# Side-chain choices in a minibinder for a phosphotransferase family protein

The target was a phosphotransferase enzyme family protein from Micromonosporaceae.

Target sequence: MNAVFVAPPFVIRLAAGSHAAALARRVVSVAACLERLGMPTVRLASGVASQPIFSGDWVATVWQHVLTISDEPKPVDLAAPLRALHNLDQLDVALPHWSPIEKFRRRLDAAEALPPEEAAELEQWSRTELGIGAAGLLRDLRLRCDKAEEDLDRVPWRLPRGLIHGDAHTGNILRPAVGRIAVARAEPLLCDLDGLCIGPPEWDLVPTAHGATRFGRSPSDYQEFVDAYGVDITAWTGWPVLRRVRELQLVTSTIDTLAGRPDVARELAHRLRSLILDDLEATWSRYR

Starting binder sequence: MTNEERIEILDEIFEEYGILMVNGDGELVTIKQLVEQEGFSDKQTKVFLNLLEQLVEIIKALQ

Co-folded model of the target and the binder:
């Protein structure tokens, strides 16, 4: 469980659950190291005696609030910050290795372990929307995870393995309003440092490339990102594998929490039909 | 003091200080809405409110 509080001049991130404390400790260490190196990332709040902050099973981190311009971030805003991050040598912080498929499997396990009432809703929804039972759907998705993991071992990576953001979409880039707060840089800033890990830089290019393909976002915005970052992963033979990994990420993220969320359930059914039918032309929408 | 009474006090403080709460999906929520969405027990709610009260005190001390 995660929540964010915007309390200018602060932003407070809350987390609970197994491993939340260890993740928060790592994020604080990562943020401090990136700040010392002058990286274009959000900053921990100064003046807080000790971070993270603990209360029972809850953990909090406190950040400087970045007042942003009113315009929505564009893909190109990610390019320079990601390039800077990808050019770093290793941090003096122990980081996990990139391993997306295991997380997807845990989400499928959670869906399989739903309480009886929710499990019955998932079963009815799966049969109505997809023509298959929930057990069959989950088995199909596990097989797709196994295949994607196998294919990841054969991806011809072009960029040197190193530090990556891990969740680099336009929702995780901030465009500061110049002259409104004491910000060291006016350049775009990466936020949400939870996913930082050691892995392929190509993974950080996927949300933008996937946005331009599956979500039908502007081709000219995508080209602007490619020009600024210097790599077009859609022209690379590893792209179809990373697209499948991304799409598994985006269908497994909601499958165990459909109850009371009819718009999410409708969009997920559309996404799953796209995968089952191998319909690369179907357009996806954000979950709402 | 009941959890509901504590929530009302915290909501007034959040409004006074302009504090916005955003859930994991990026949606603006009240404290009550988040507790309901997450299905917190009374014990879990009590622990959550203890944390929020601690964070308010930190915010006040830093201003």
């Amino acid at each position: 469980m995660n929540a964010v509080f915007v309390a200018p001049p602060f932003v407070i991130r809350l987390a609970a659950g197994s491993h939340a404390a260890a993740l928060a400790r790592r994020v604080v260490s990562v943020a401090a190291c990136l700040e010392r190196l002058g990286m274009p990332t959000v900053r921990l709040a100064s003046g807080v005696a000790s971070q993270p902050i603990f209360s029972g099973d809850w953990v909090a981190t406190v950040w400087q609030h970045v007042l942003t311009i009113s315009d929505e971030p564009k893909p190109v805003d990610l390019a320079a910050p990601l390039r800077a991050l990808h050019n770093l040598d290793q941090l003096d912080v122990a980081l996990p290795h990139w391993s997306p498929i295991e997380k997807f499997r845990r989400r499928l396990d959670a869906a399989e372990a739903l309480p009886p009432e929710e499990a019955a809703e998932l079963e009815q929804w799966s049969r109505t929307e997809l023509g298959i039972g929930a057990a069959g759907l989950l088995r199909d998705l596990r097989l797709r995870c196994d295949k994607a993991e196998e294919d990841l071992d054969r991806v011809p990576w072009r960029l040197p393995r190193g530090l990556i953001h891990g969740d680099a979409h336009t929702g995780n880039i901030l465009r500061p309003a110049v002259g409104r707060i004491a910000v060291a840089r006016a350049e775009p800033l990466l936020c949400d440092l939870d996913g930082l890990c050691i892995g392929p830089p190509e993974w950080d290019l996927v949300p933008t490339a996937h946005g331009a393909t599956r979500f039908g976002r502007s081709p000219s915005d995508y080209q602007e990102f490619v020009d600024a970052y210097g790599v077009d992963i859609t022209a690379w033979t590893g792209w179809p594998v990373l697209r499948r990994v991304r799409e598994l990420q985006l269908v497994t993220s909601t499958i165990d929490t459909l109850a009371g969320r009819p718009d999410v359930a409708r969009e997920l059914a559309h996404r799953l039909r796209s995968l089952i039918l191998d319909d690369l032309e179907a357009t996806w929408s954000r979950y709402r | 003091m009941t959890n509901e009474e504590r929530i009302e006090i915290l909501d007034e403080i959040f409004e006074e200080y302009g504090i916005l709460m955003v859930n994991g999906d990026g949606e603006l929520v009240t404290i009550k809405q988040l507790v309901e969405q997450e299905g917190f027990s009374d014990k879990q709610t009590k622990v959550f409110l203890n944390l929020l009260e601690q964070l308010v005190e930190i915010i006040k001390a830093l201003q």

All structures and effects described here were computed, and none was measured by experiment.

## Helices 2 and 3

The first candidate carried two changes in binder helix 3, Val47 to Asp and Leu62 to Tyr. Val47 had only grazed target residues Ser55 through Trp58, while Leu62 had rested against the target's Phe10 and Gly47. With the starting design as the baseline, the pair greatly raised predicted affinity. Asp47 made a backbone hydrogen bond to target Ser55 and lay against Gly56, and Tyr62 met target Pro9 and Phe10. A polar side chain may suit the turn around Ser55, but neither change could be credited alone. Both entered the baseline.

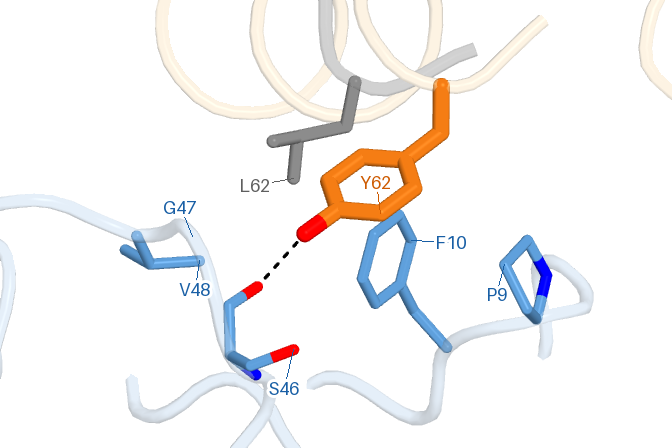
Leu62 to Tyr near target Pro9, Phe10 and Gly47, with the old side chain in gray, the new one in orange and target residues in blue. Each close-up shows one of several predicted models, with close polar atoms joined by dashes; the discussion ignores those that don't recur across predictions.

The next candidate changed Leu34 to Phe in binder helix 2, where leucine had touched target Met1. The binder bearing it was predicted to engage the target more tightly than the baseline did. Phe34 reached target Ala3 and Trp58, so the larger ring probably helped by bridging two target strands. The change was kept.

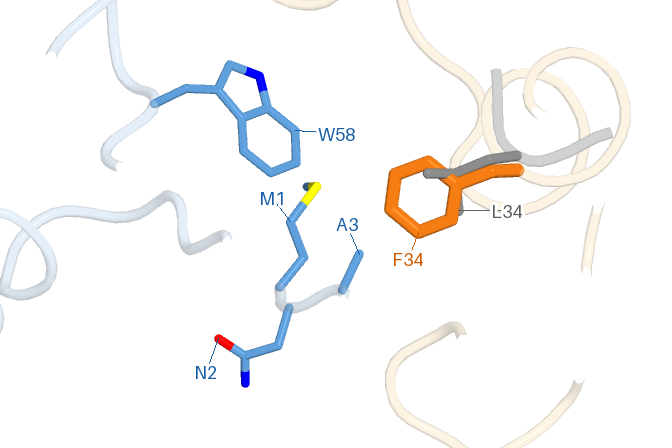
Leu34 to Phe, with target Met1, Asn2, Ala3 and Trp58.

Gln54 to Met altered a helix 3 residue that had only brushed the target's Ile53, Phe54 and Ser55. Relative to the baseline, it made an about equivalent binder in the predictions. Methionine stayed just as marginal, which likely left its hydrophobicity unused. Gln54 remained.

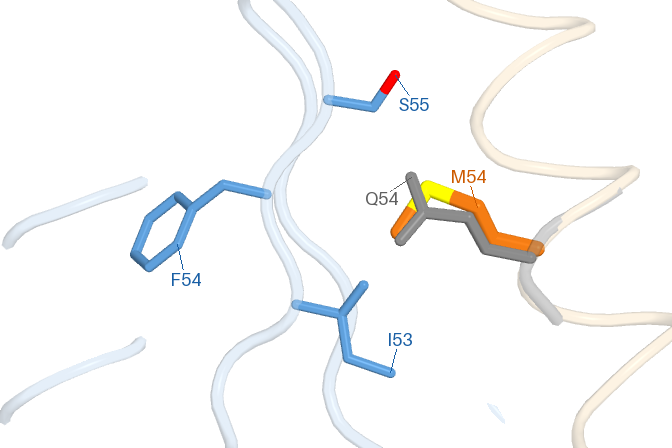
Gln54 to Met beside target Ile53, Phe54 and Ser55.

Glu38 to Ala shortened a helix 2 side chain that had leaned on target Met1. Computed affinity stayed near baseline. Alanine still touched Met1, and binder Phe34 now did too, suggesting that glutamate's length and charge were dispensable. The change was not adopted.

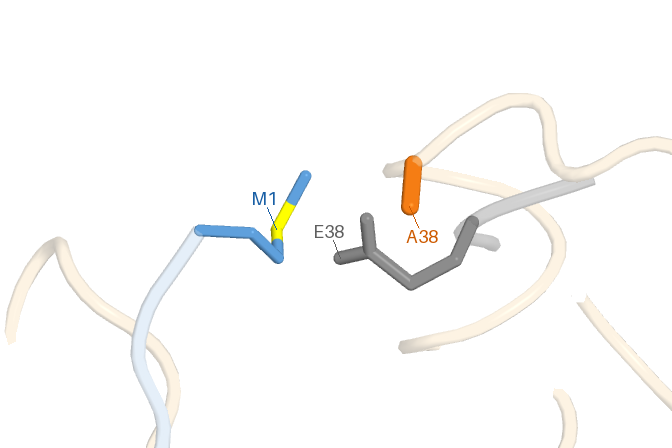
Glu38 to Ala next to target Met1.

Asp47 to Glu lengthened the binder residue that had hydrogen-bonded to target Ser55. This candidate was expected to engage the target about as tightly as the baseline did. Glutamate preserved the bond, which may explain the tolerance, although binder Leu51 lost touch with target Ala60. Asp47 stayed.

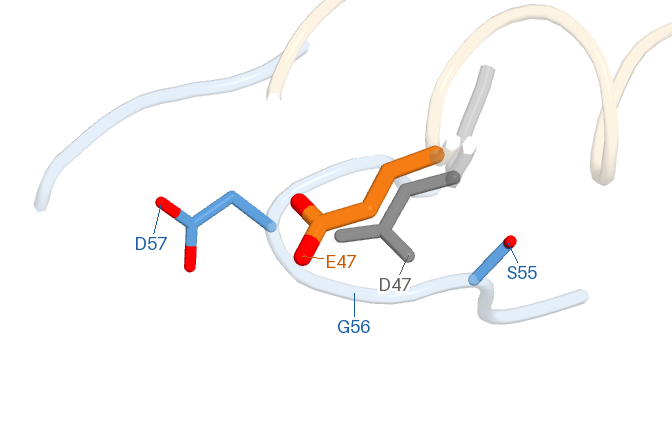
Asp47 to Glu, with target Ser55, Gly56 and Asp57.

## The binder's strand and adjoining loop

Met21 to Tyr fell in the binder strand that paired with the target's Val4 and Val6 through backbone hydrogen bonds. Methionine had lain against target Phe5. The change made a poorer predicted binder than the baseline. Tyrosine kept Phe5 and added target Ala3, and binder Leu55 also reached Phe5, so the contacts did not explain the decline. Perhaps the rigid ring fitted awkwardly beside the paired strands. It was set aside.

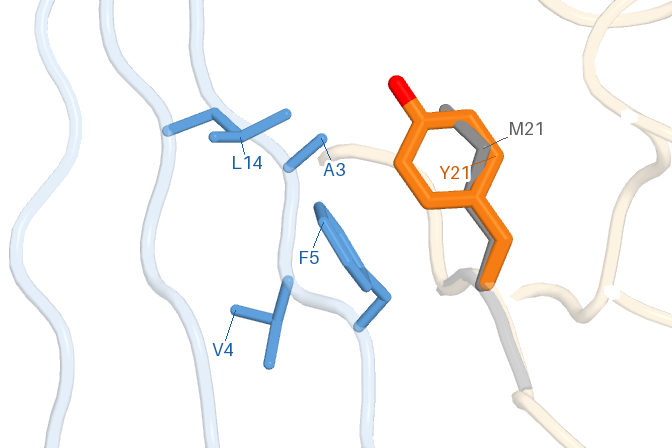
Met21 to Tyr among target Ala3, Val4, Phe5 and Leu14.

In the binder loop after the strand, Asp25 to Tyr replaced a residue in only glancing contact with target Arg261. Modelled affinity held at about baseline. Tyrosine also made little contact with the arginine, so apparently neither a charge nor a ring had much advantage there. Asp25 was retained.

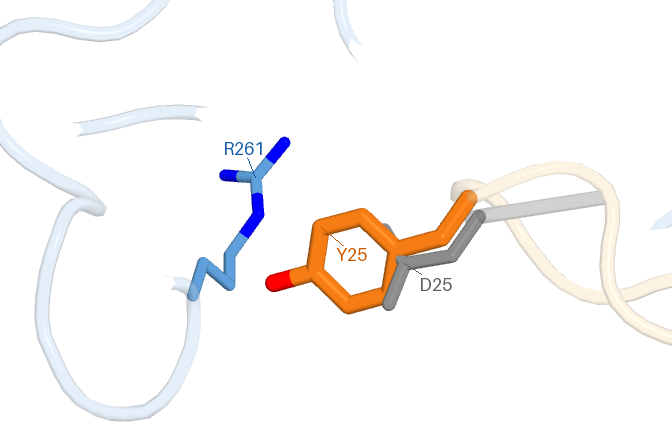
Asp25 to Tyr near target Arg261.

Met21 to Val put a smaller side chain at the strand position facing target Phe5. The binder bearing it was predicted to engage the target more tightly than the baseline did. Valine maintained the Phe5 contact, while binder Ile19 lost it and binder Ile59 left target Ile12. Binder Leu55 gained Phe5, but it had done so with tyrosine too. A likelier reason was that compact, beta-branched valine favors a strand conformation without crowding its neighbors. Val21 joined the baseline.

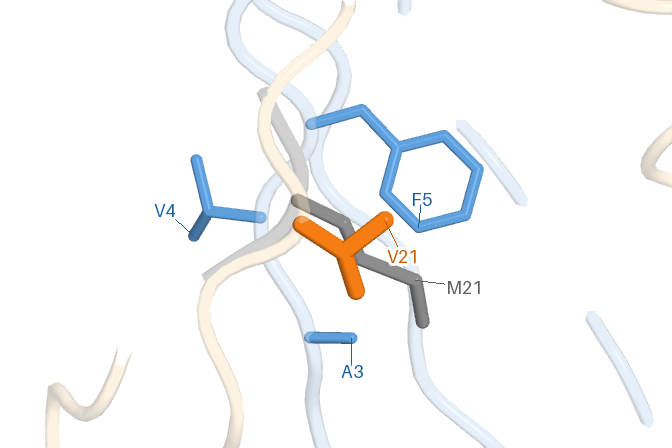
Met21 to Val, with target Ala3, Val4 and Phe5.

## Around the target's Leu14 and Trp58

One candidate combined Leu20 to Phe in the binder strand with Leu51 to Phe in helix 3. Leu20 had touched target Val6 and shared a backbone hydrogen bond with it. Leu51 had nestled among target Leu14, Ile53, Ser55, Trp58 and Ala60. Relative to the baseline, the pair made a far poorer predicted binder. Phe20 kept the Val6 interactions, but binder Phe51 and Phe34 both lost target Trp58, and Asp47 lost its hydrogen bond to target Ser55. This suggested crowding at position 51, although the changes were not separated. Neither was kept.

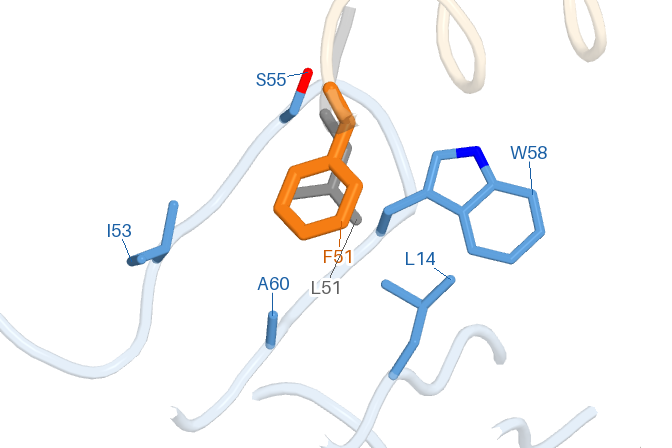
Leu51 to Phe among target Leu14, Ile53, Ser55, Trp58 and Ala60.

Another candidate paired Phe48 to Met with Leu51 to Phe. Both original helix 3 residues had contacted target Trp58. Predicted affinity fell far below baseline. Met48 touched target Leu14 and Trp58, while Phe51 gained target Ile12 and lost Ser55 and Trp58. Binder Phe34 again parted from Trp58, and binder Leu55 from target Phe5 and Ala60. A ring at 51 may have displaced its neighbors, though Met48 could also have contributed. The baseline stood.

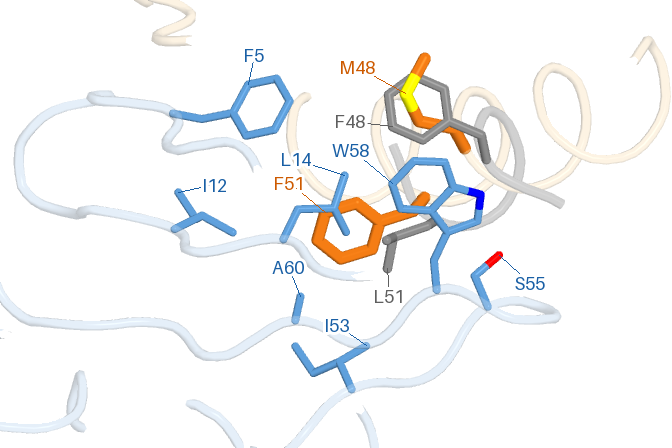
Leu51 to Phe and Phe48 to Met, with target residues including Phe5, Ile12, Leu14 and Trp58.

Phe34 to Ser replaced the helix 2 residue that had spanned target Ala3 and Trp58. This binder was modelled to engage the target far less tightly than the baseline did. Serine made no lasting target contact, presumably being too short and polar to cover that surface. Phe34 stayed.

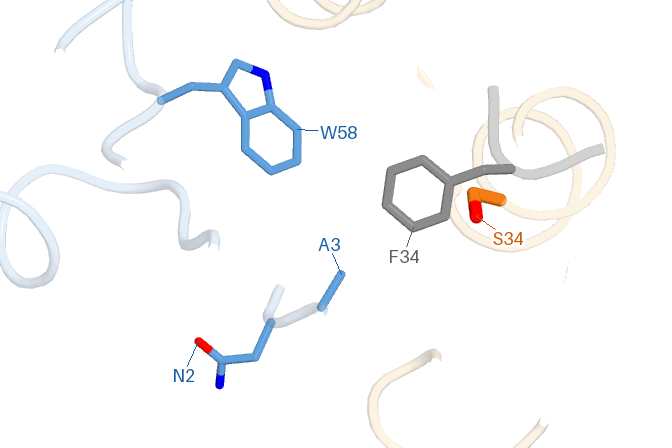
Phe34 to Ser, with target Asn2, Ala3 and Trp58.

Leu51 to Trp was a single change at the binder position lying amid target Leu14, Ile53, Ser55, Trp58 and Ala60. It made a poorer predicted binder than the baseline. Tryptophan reached target Phe5 and Ile12 but gave up Ile53, Ser55 and Trp58. Binder Phe34 lost Trp58 as well, and Asp47 came away from target Ser55 and Gly56. This supported the inference that a large ring here disturbs the surrounding fit. Leu51 was retained.

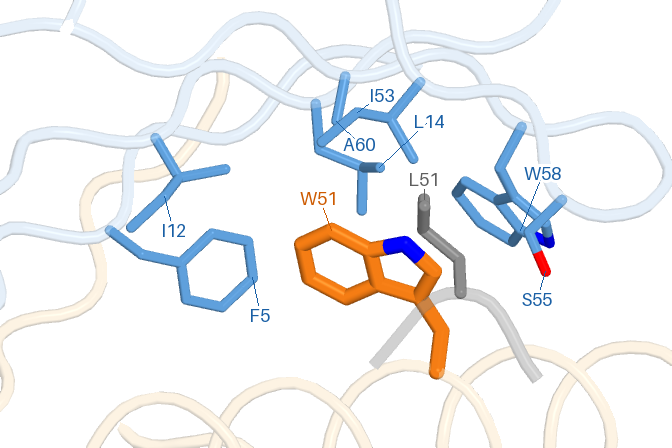
Leu51 to Trp, with target residues including Phe5, Ile12, Leu14, Trp58 and Ala60.

## The loop before helix 3 and the helix's far end

Phe40 to Met changed a binder loop residue that had rested on target Met1 and Trp58. It raised computed affinity above baseline. Methionine touched the same residues, while target Ser55 now sat against binder Asp47 instead of Leu51. The contacts offered no clear explanation, though a flexible chain may have settled more easily beside Trp58. Met40 was carried forward.

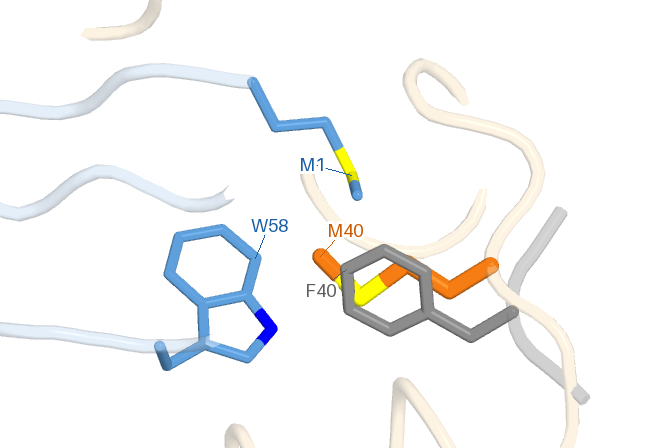
Phe40 to Met beside target Met1 and Trp58.

Tyr62 to Asn altered the end of binder helix 3, where tyrosine had covered target Pro9 and Phe10. The candidate was expected to engage the target about as tightly as the baseline did. Asparagine kept only Phe10, and binder Ile59 regained target Ile12. An aromatic ring therefore seemed unnecessary here. The baseline was unchanged.

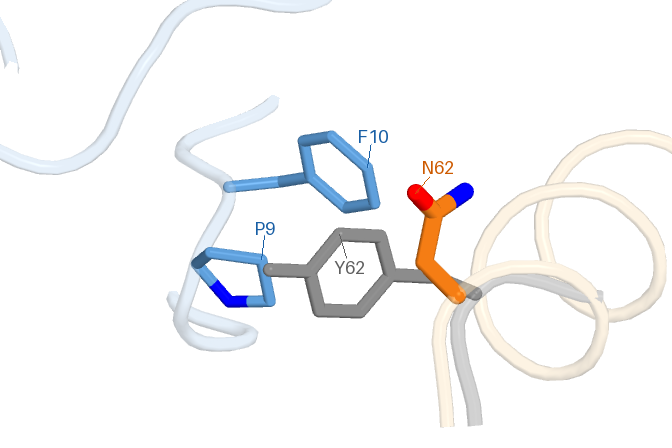
Tyr62 to Asn, with target Pro9 and Phe10.

## The whole interface

The best design combined Met21 to Val, Leu34 to Phe, Phe40 to Met, Val47 to Asp and Leu62 to Tyr. Its interface was modelled with confidence, and it was predicted to bind far better than the start.

Final binder sequence: MTNEERIEILDEIFEEYGILVVNGDGELVTIKQFVEQEGMSDKQTKDFLNLLEQLVEIIKAYQ

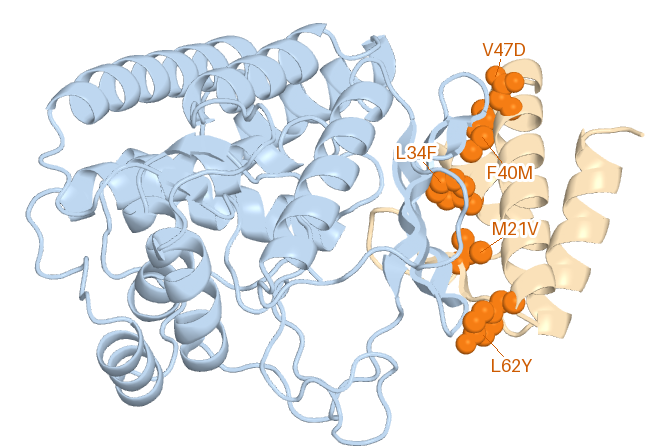
The final complex, with the target in pale blue, the binder in pale orange and side chains that differ from the start as orange spheres.

The predictions favored a binder that paired its backbone at positions 20, 22 and 24 with target Val6, Val4 and Asn2, and covered the adjacent sheet with hydrophobic residues, including Phe14, Phe48, Leu52 and Leu55. They preferred compact valine at binder position 21 against target Phe5, aromatic phenylalanine at 34 across target Ala3 and Trp58, flexible methionine at 40, and leucine at 51. Either aspartate or glutamate at 47 supplied the hydrogen bond to target Ser55. Binder positions 25, 38, 54 and 62 tolerated the single changes tried.

The predictions argued against tyrosine at 21, a small polar residue at 34, and bulky aromatics at 51, which repeatedly came with lost contact to the target's Trp58.